The starting design was a 92-residue helical minibinder directed at an E3 ubiquitin protein ligase from Hymenolepididae, possibly a single domain of that protein. All structures and binding outcomes described here were predicted by computation, not measured.

Target sequence: MKRKYERLRKIEQSHNADEVLLAEIQDYKEQLACPTCKTHKKDAILTKCFHVFCLNCLKTRYETRNRKCPKCNATFGANDYHRIYLT

Starting design: GNDEISEEDFEEIEKLPISEDGRESLRILYMAHRALAKMRGKMSREYMIEIIEDQIEIIEILIKNAKDEPQFRRMLKKALRKYRNLLRRAKQ

Predicted structure:
Amino acid sequence: MKRKYERLRKIEQSHNADEVLLAEIQDYKEQLACPTCKTHKKDAILTKCFHVFCLNCLKTRYETRNRKCPKCNATFGANDYHRIYLT
Amino acid sequence: GNDEISEEDFEEIEKLPISEDGRESLRILYMAHRALAKMRGKMSREYMIEIIEDQIEIIEILIKNAKDEPQFRRMLKKALRKYRNLLRRAKQ
């Protein structure tokens, strides 16, 4: 998975990728995208239910008091969401 | 020994009889480990140590919370060992 991701990223940066490789890059980006906003990558985890989202979506839900997991509706507190660093 | 995460480790995640949600969290943890391992020498040593220590604490919380899911918990413990080995290498 990581090797495919790095290969696809380098192809995208080269500006010489054909349509097949560009479609693979887009599909891979969609697999990593936060299922709630579909904009940011999955870089945060709810430690009680193990579901992953972007940090922005979890932080926003916490700050607006909509403190339930977007996937399973389990309640989470301030100490239950954590950023996972992806480069 | 060789503590790198390999394609075989990702294949193991895909074969386990665990929920798809647990599988996804393991993928993210393994991807983060490989990304950090590649940043050695390209990132501040102290910053890298802080990130690895933070991720170890997260994995320890996940292990505590996964007591009723033994296959998922086993893979979290495997991830913990790999992160601890990465921490030792970063401190050298």

The binder rested on the target mainly through its second and third helices. Helix 2 paired acidic side chains with target Lys42 and Lys71 and packed against Met1, Leu32, Ile84 and Thr87. Helix 3 lay along target Ile45, Thr47, His82 and Tyr85. The end of that helix, the following loop and helix 4 gathered around target Phe50.

## Variant 1: Asp21 and Asn65

Lysine in place of Asp21, together with aspartate in place of Asn65, appeared to hurt predicted binding severely, and no reliable pose emerged. In helix 2, Asp21 had formed a hydrogen bond to target His51 and a salt bridge to Lys71, which a lysine would probably repel. In helix 3, Asn65 had hydrogen-bonded to the target Thr47 backbone and packed against Phe50. Either mutation could have been responsible.

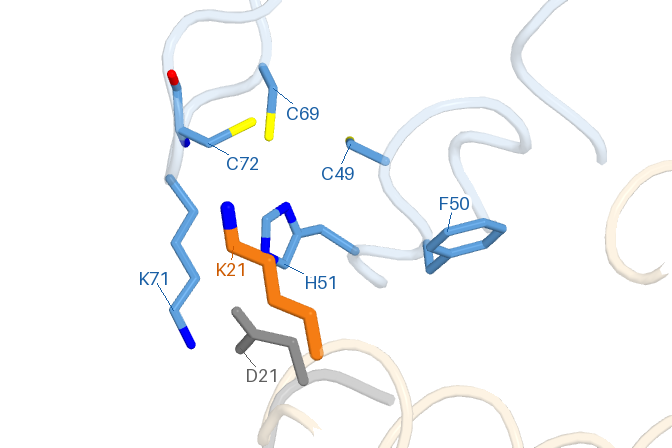
Lysine in place of binder Asp21, overlaid on the earlier pose near target His51 and Lys71, with the old side chain gray, the new one orange and target residues blue. Here and below, any dashes link polar atoms that lie close in one sampled model; the text counts only contacts that most of the models share.

## Variant 2: Phe72

The predicted effect of methionine in place of Phe72 was to weaken binding. The helix 4 phenylalanine had packed against target Phe50, whereas the variant could not be placed with confidence. A flexible chain may be a poor substitute for a flat ring at this site.

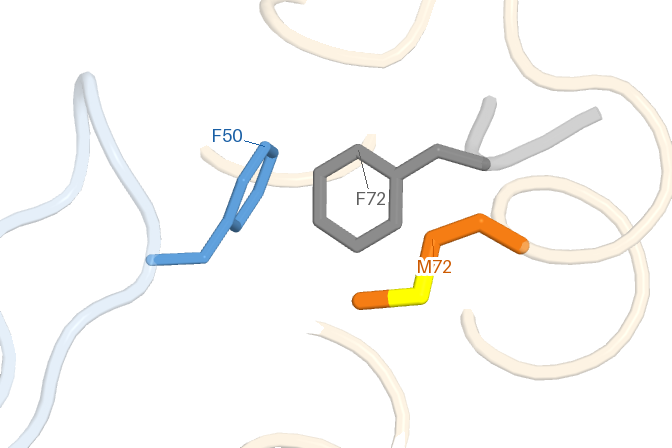
Methionine in place of binder Phe72, with target Phe50.

## Variant 3: Met31 and Gln55

Phenylalanine in place of Met31 and methionine in place of Gln55 amounted to a large loss in predicted affinity, leaving the pose uncertain. Met31, in helix 2, had rested on target Leu32, where a rigid ring might fit less easily. Gln55, in helix 3, had made a hydrogen bond to the target Tyr85 backbone that methionine could not reproduce. The two effects were not separated.

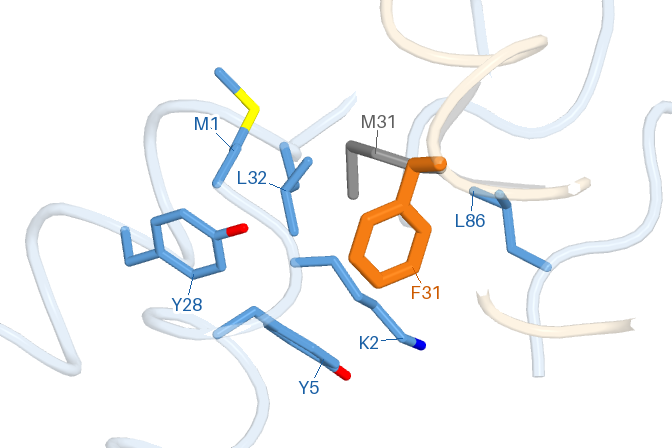
Phenylalanine in place of binder Met31, overlaid on the earlier pose near target Met1, Tyr28 and Leu32.

## Variant 4: Phe72

Histidine in place of Phe72 gave a worse predicted binder, with no dependable pose. Histidine is aromatic but smaller and more polar than phenylalanine, so it probably offered target Phe50 a poorer packing surface.

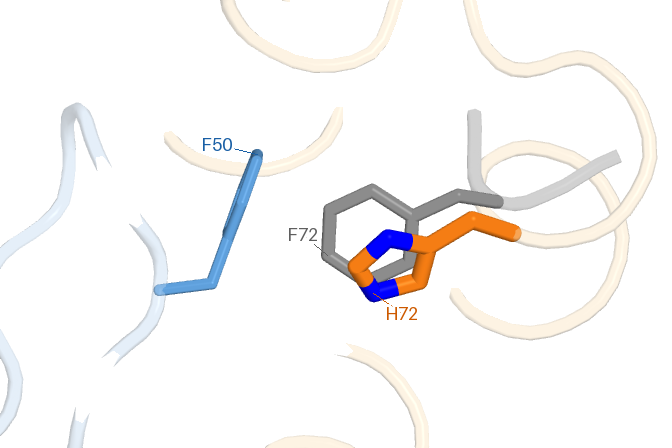
Histidine in place of binder Phe72, with target Phe50.

## Variant 5: Glu7, Ala35 and Leu62

Once valine in place of Glu7, aspartate in place of Ala35 and arginine in place of Leu62 were introduced, the modelled interaction weakened sharply and the pose became unreliable. Glu7, in helix 1, had only grazed target Lys2, while Ala35, in helix 2, had packed against Thr87. Leu62, in helix 3, had nestled among target Ile45, Thr47 and Phe50. Burying a charge in that largely nonpolar patch was a plausible cause, though not an isolated one.

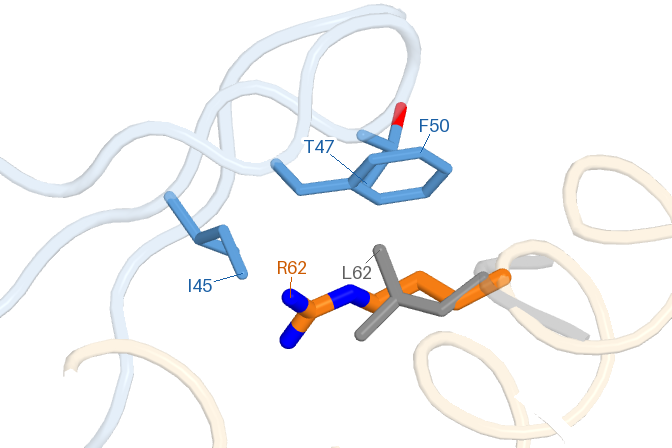
Arginine in place of binder Leu62, overlaid on the earlier pose among target Ile45, Thr47 and Phe50.

## Variant 6: Glu7 and Gln55

Phenylalanine in place of Glu7, with alanine in place of Gln55, seemed to harm predicted binding greatly, and no trustworthy pose was found. Glu7 had been peripheral, so suspicion fell more on the loss of the glutamine amide that had bonded to the target Tyr85 backbone. An effect of the new phenylalanine could not be excluded.

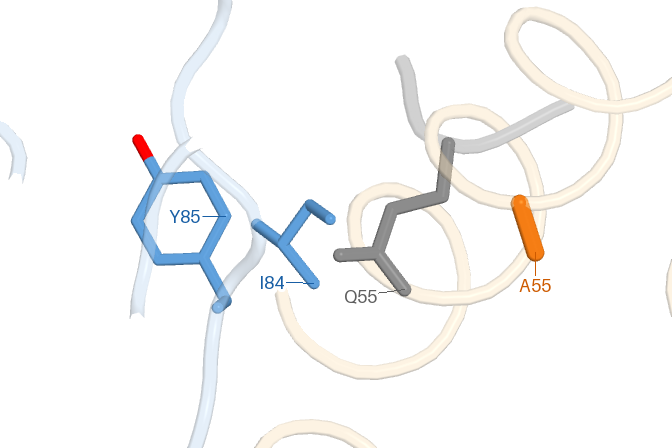
Alanine in place of binder Gln55, overlaid on the earlier pose beside target Ile84 and Tyr85.

## Variant 7: Arg34, Ile51 and Gln55

The combined effect of aspartate in place of Arg34, tryptophan in place of Ile51 and isoleucine in place of Gln55 was to weaken predicted binding drastically. The pose was unresolved. Arg34, in helix 2, had merely brushed target Lys2, but both helix 3 residues had engaged Tyr85. Tryptophan may have crowded the spot where Ile51 had packed, and isoleucine could not supply the hydrogen bond of Gln55.

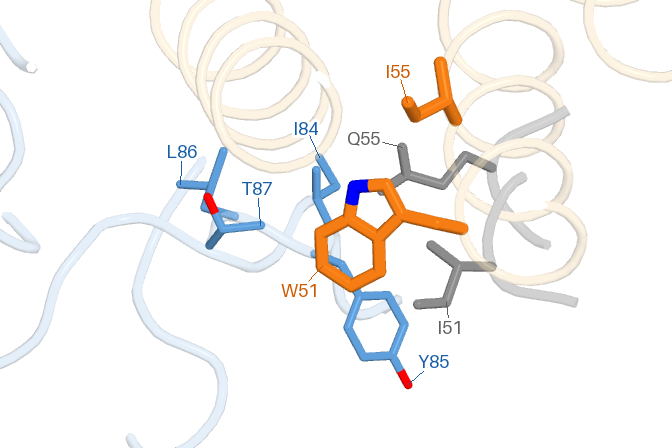
Tryptophan in place of binder Ile51 and isoleucine in place of Gln55, overlaid on the earlier pose along target Ile84 to Thr87.

## Variant 8: Glu69

Lysine in place of Glu69 represented a gain in predicted affinity, and this variant became the best design so far. The glutamate, in the loop before helix 4, had hardly reached target Phe50, whereas the lysine packed against it. A long aliphatic chain ending in a positive charge plausibly suited the aromatic ring better than a carboxylate did.

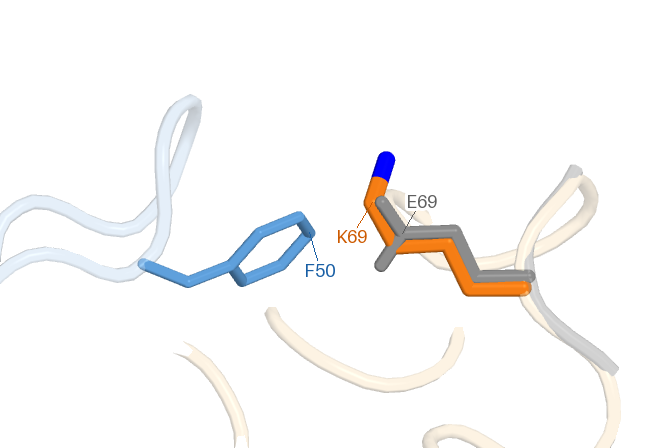
Lysine in place of binder Glu69, with target Phe50.

## Variant 9: Phe72

Tryptophan in place of Phe72 produced a poorer predicted binder than the best design so far. The larger ring still packed against target Phe50, but binder Ala66 lost its contact with that residue. Together with the methionine and histidine results, this suggested that the site favored the size and nonpolar face of phenylalanine.

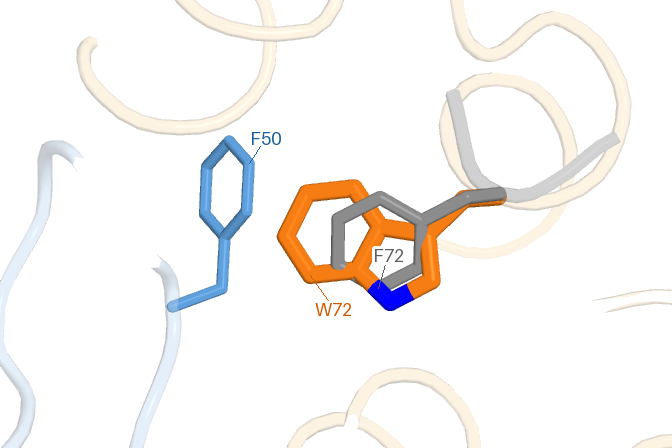
Tryptophan in place of binder Phe72, with target Phe50.

## Variant 10: Glu24

Once aspartate was introduced in place of Glu24, the modelled interaction strengthened, and the mutation was carried forward. This helix 2 position kept its salt bridge to target Lys42 and its packing on Val52, although it no longer packed against the lysine. Binder Ala35 also gained contact with target Leu86. The shorter acid may have let the helix settle more favorably while preserving the charge pair.

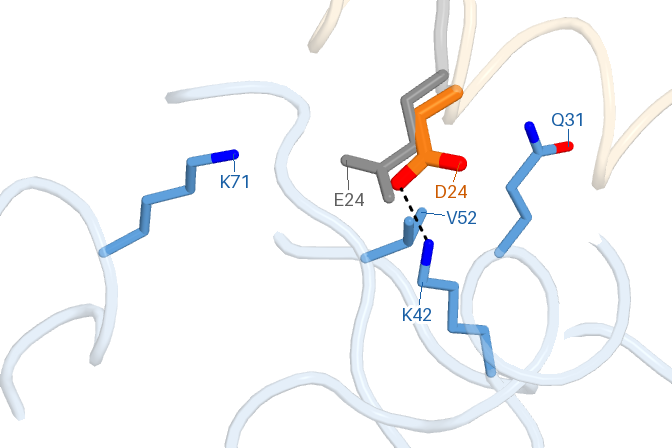
Aspartate in place of binder Glu24, with target Gln31, Lys42, Val52 and Lys71.

## Variant 11: Asp21

Tyrosine in place of Asp21 appeared to hurt predicted binding. Like the aspartate, it packed against target His51 and Lys71, but the hydrogen bond to the former and the salt bridge to the latter were gone. Packing alone apparently could not make up for the carboxylate.

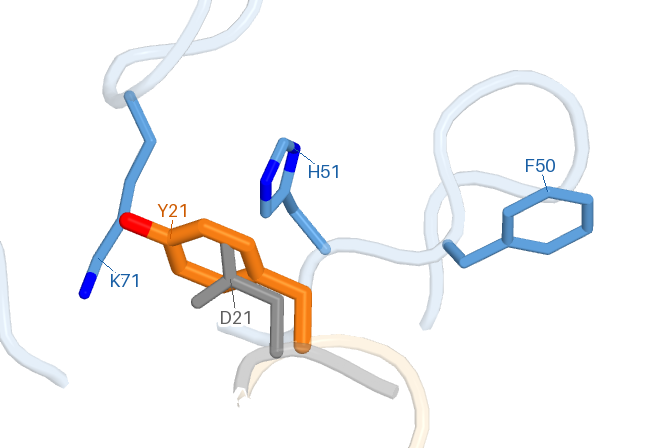
Tyrosine in place of binder Asp21, with target Phe50, His51 and Lys71.

## Variant 12: Ile58

Serine in place of Ile58 left predicted binding about as it was, and the mutation was not kept. The helix 3 isoleucine had packed against target His82, and serine retained that contact while adding a hydrogen bond. Binder Ser25 and Asp54 gained hydrogen bonds to the target Phe50 backbone and Tyr85, respectively. Binder Leu29 reached target Ile84, while Ala35 parted from Leu86. The new contacts may simply have offset the lost nonpolar bulk.

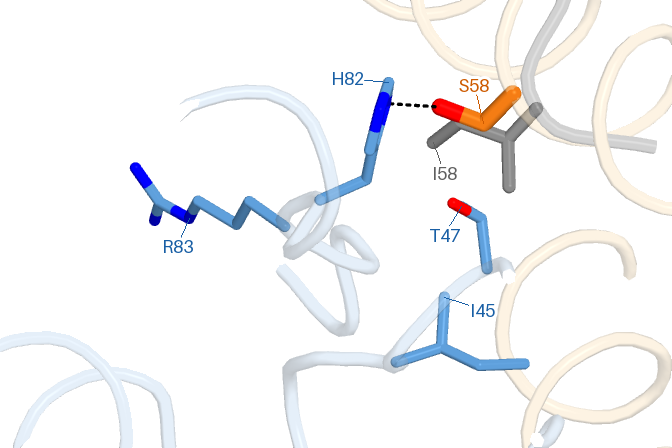
Serine in place of binder Ile58, with target Ile45, Thr47, His82 and Arg83.

## Variant 13: Gly22 and Ser25

Leucine in place of Gly22 and alanine in place of Ser25 brought a gain in predicted affinity, and both were retained. In helix 2, Gly22 had made no steady target contact, whereas leucine packed against Phe50. Alanine, like the serine, only skimmed target Ile45, Phe50 and Val52, and binder Ala35 lost its packing on Leu86. Added cover for Phe50 was a likely explanation, but both new residues also favor helix formation, and neither was tested alone.

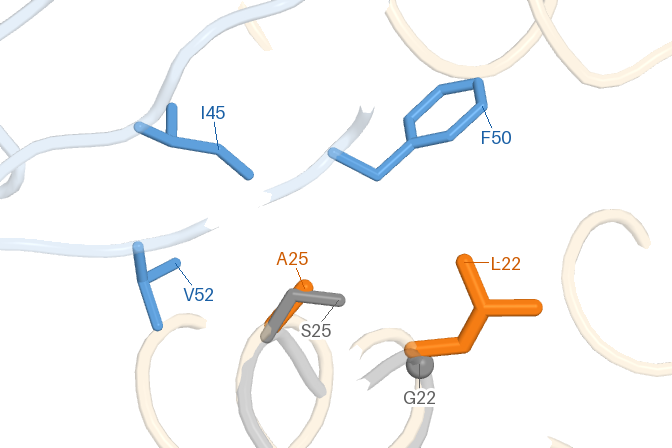
Leucine in place of binder Gly22 and alanine in place of Ser25, with target Ile45, Phe50 and Val52.

## Variant 14: Arg34

Isoleucine in place of Arg34 yielded essentially no change in predicted binding and was not adopted. The arginine had lightly touched target Lys2 and Arg3, and isoleucine made no lasting contact. Binder Met31 gained packing on target Tyr28 without evident benefit. Position 34 appeared to lie at the margin of the interface.

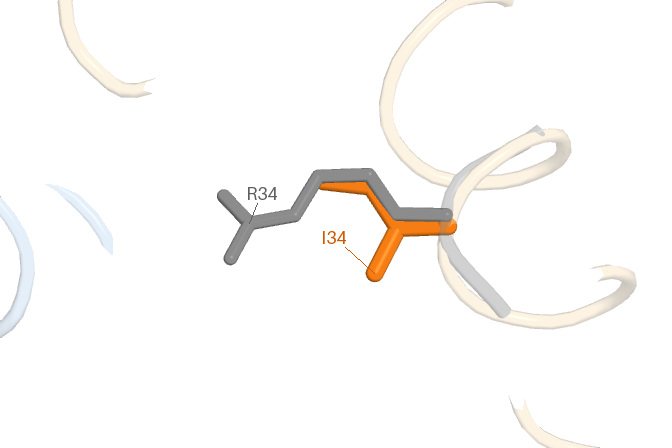
Isoleucine in place of binder Arg34, with the old binder overlaid on the new pose and no target residue close enough to be drawn.

## Variant 15: Lys38

With arginine in place of Lys38, the modelled interaction persisted much as before, and the best design so far stood. The helix 2 lysine had only just reached target Glu6, and arginine found no steady partner. Exchanging one positive side chain for another probably mattered little at so peripheral a position.

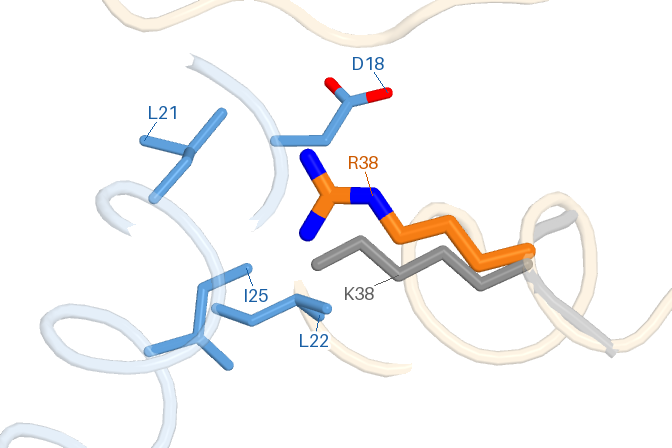
Arginine in place of binder Lys38, with the old binder overlaid on the new pose near target Asp18, Leu21, Leu22 and Ile25.

## Variant 16: Arg27, Gln55 and Ala66

Methionine in place of Arg27, isoleucine in place of Gln55 and tyrosine in place of Ala66 seemed very damaging to predicted binding, and no credible pose remained. Arg27, in helix 2, had packed against target Met1, Gln55 by this stage against Ile84, and the loop residue Ala66 against Phe50. Tyrosine may have overfilled the space around Phe50, and the glutamine was again missing, but the loss could not be assigned to one mutation.

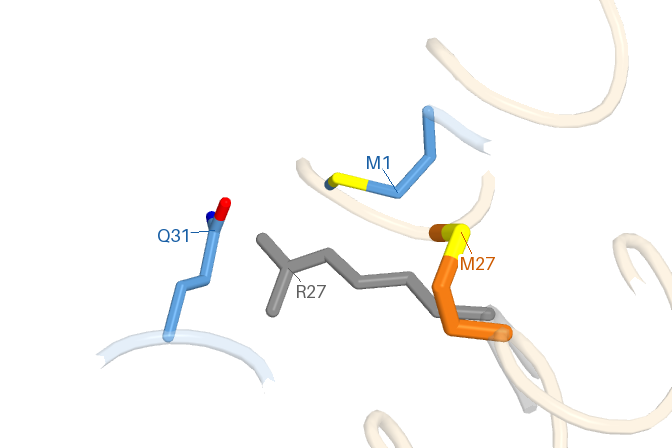
Methionine in place of binder Arg27, overlaid on the earlier pose near target Met1 and Gln31.

## Variant 17: Ile28, Gln55 and Phe72

The net effect of valine in place of Ile28, threonine in place of Gln55 and tyrosine in place of Phe72 was to weaken predicted binding. Ile28, in helix 2, had packed against target Lys42, Ile84 and Leu86, of which valine kept only Ile84. Threonine lost the glutamine's contact with target Ile84, although binder Leu29 now reached that residue. Tyrosine still packed against target Phe50. Shortened side chains or the added hydroxyl near Phe50 could each have contributed.

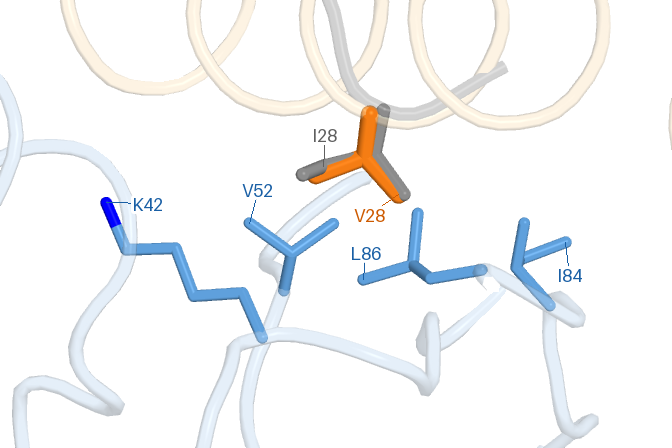
Valine in place of binder Ile28, with target Lys42, Val52, Ile84 and Leu86.

## Variant 18: Ile28, Ala35 and Ile59

Valine in place of Ile28, glycine in place of Ala35 and leucine in place of Ile59 registered as a gain in predicted affinity, and all were kept. Valine gave up target Leu86 but held Lys42 and Ile84. Ala35 had scarcely met target Leu86, whereas the glycine backbone hydrogen-bonded to Thr87. Position 59, in helix 3, made no steady target contact before or after.

Binder Leu29 and Met39 gained packing on target Ile84 and Thr87, respectively, and Gln55 hydrogen-bonded to the Arg83 backbone. Smaller side chains may have let helix 2 sit closer, though no mutation could be credited individually. Valine's presence in both this variant and the preceding one suggested that its partner mutations decided the outcome.

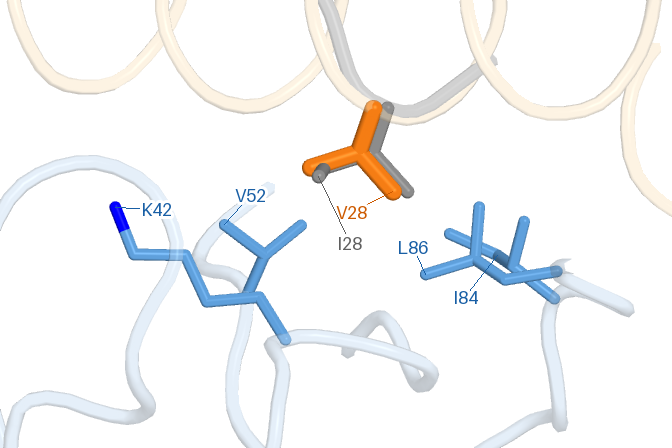
Valine in place of binder Ile28, shown among target Lys42, Val52, Ile84 and Leu86.

## The final design

Variant 18 was the best design overall, with a confidently modelled interface and far better predicted binding than the start. It carried the new residues Leu22, Asp24, Ala25, Val28, Gly35, Leu59 and Lys69.

Final design: GNDEISEEDFEEIEKLPISEDLRDALRVLYMAHRGLAKMRGKMSREYMIEIIEDQIEILEILIKNAKDKPQFRRMLKKALRKYRNLLRRAKQ

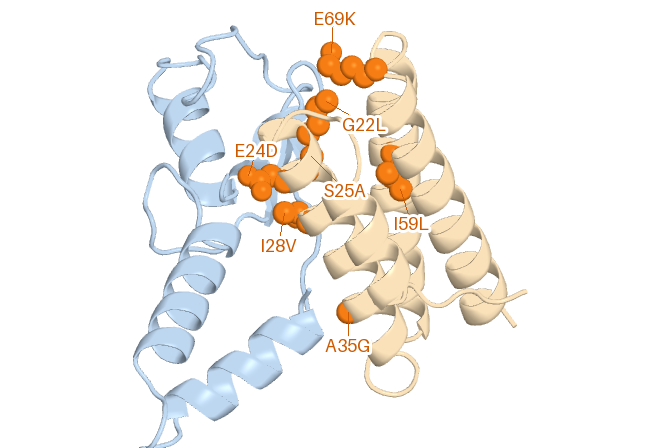
The whole final complex, with the target pale blue, the binder pale orange and the side chains that differ from the start shown as orange spheres.

## What the target wants

The predictions favored enclosing target Phe50 with binder Leu22, Leu62, Asn65, Ala66, Lys69 and Phe72. Phenylalanine outperformed smaller, larger and more flexible alternatives at position 72, and lysine outperformed glutamate at 69. They also favored short acids at binder positions 21 and 24, facing target Lys71 and Lys42, with Asp21 additionally bonding to His51.

Along the target's C-terminal stretch, the favored arrangement combined nonpolar packing from binder Val28, Leu29, Met39 and Ile51 with hydrogen bonds from Gln55 and the Gly35 backbone. Every variant that replaced Gln55 was predicted to bind worse, although each also carried other mutations. Binder positions 34, 38 and 58 tolerated the single substitutions tried.

The predictions argued against removing the acid at binder position 21 or replacing Phe72. Less directly, on the evidence of combined mutations, they discouraged replacing Gln55, putting a charge at position 62, or adding bulky rings at positions 31, 51 and 66.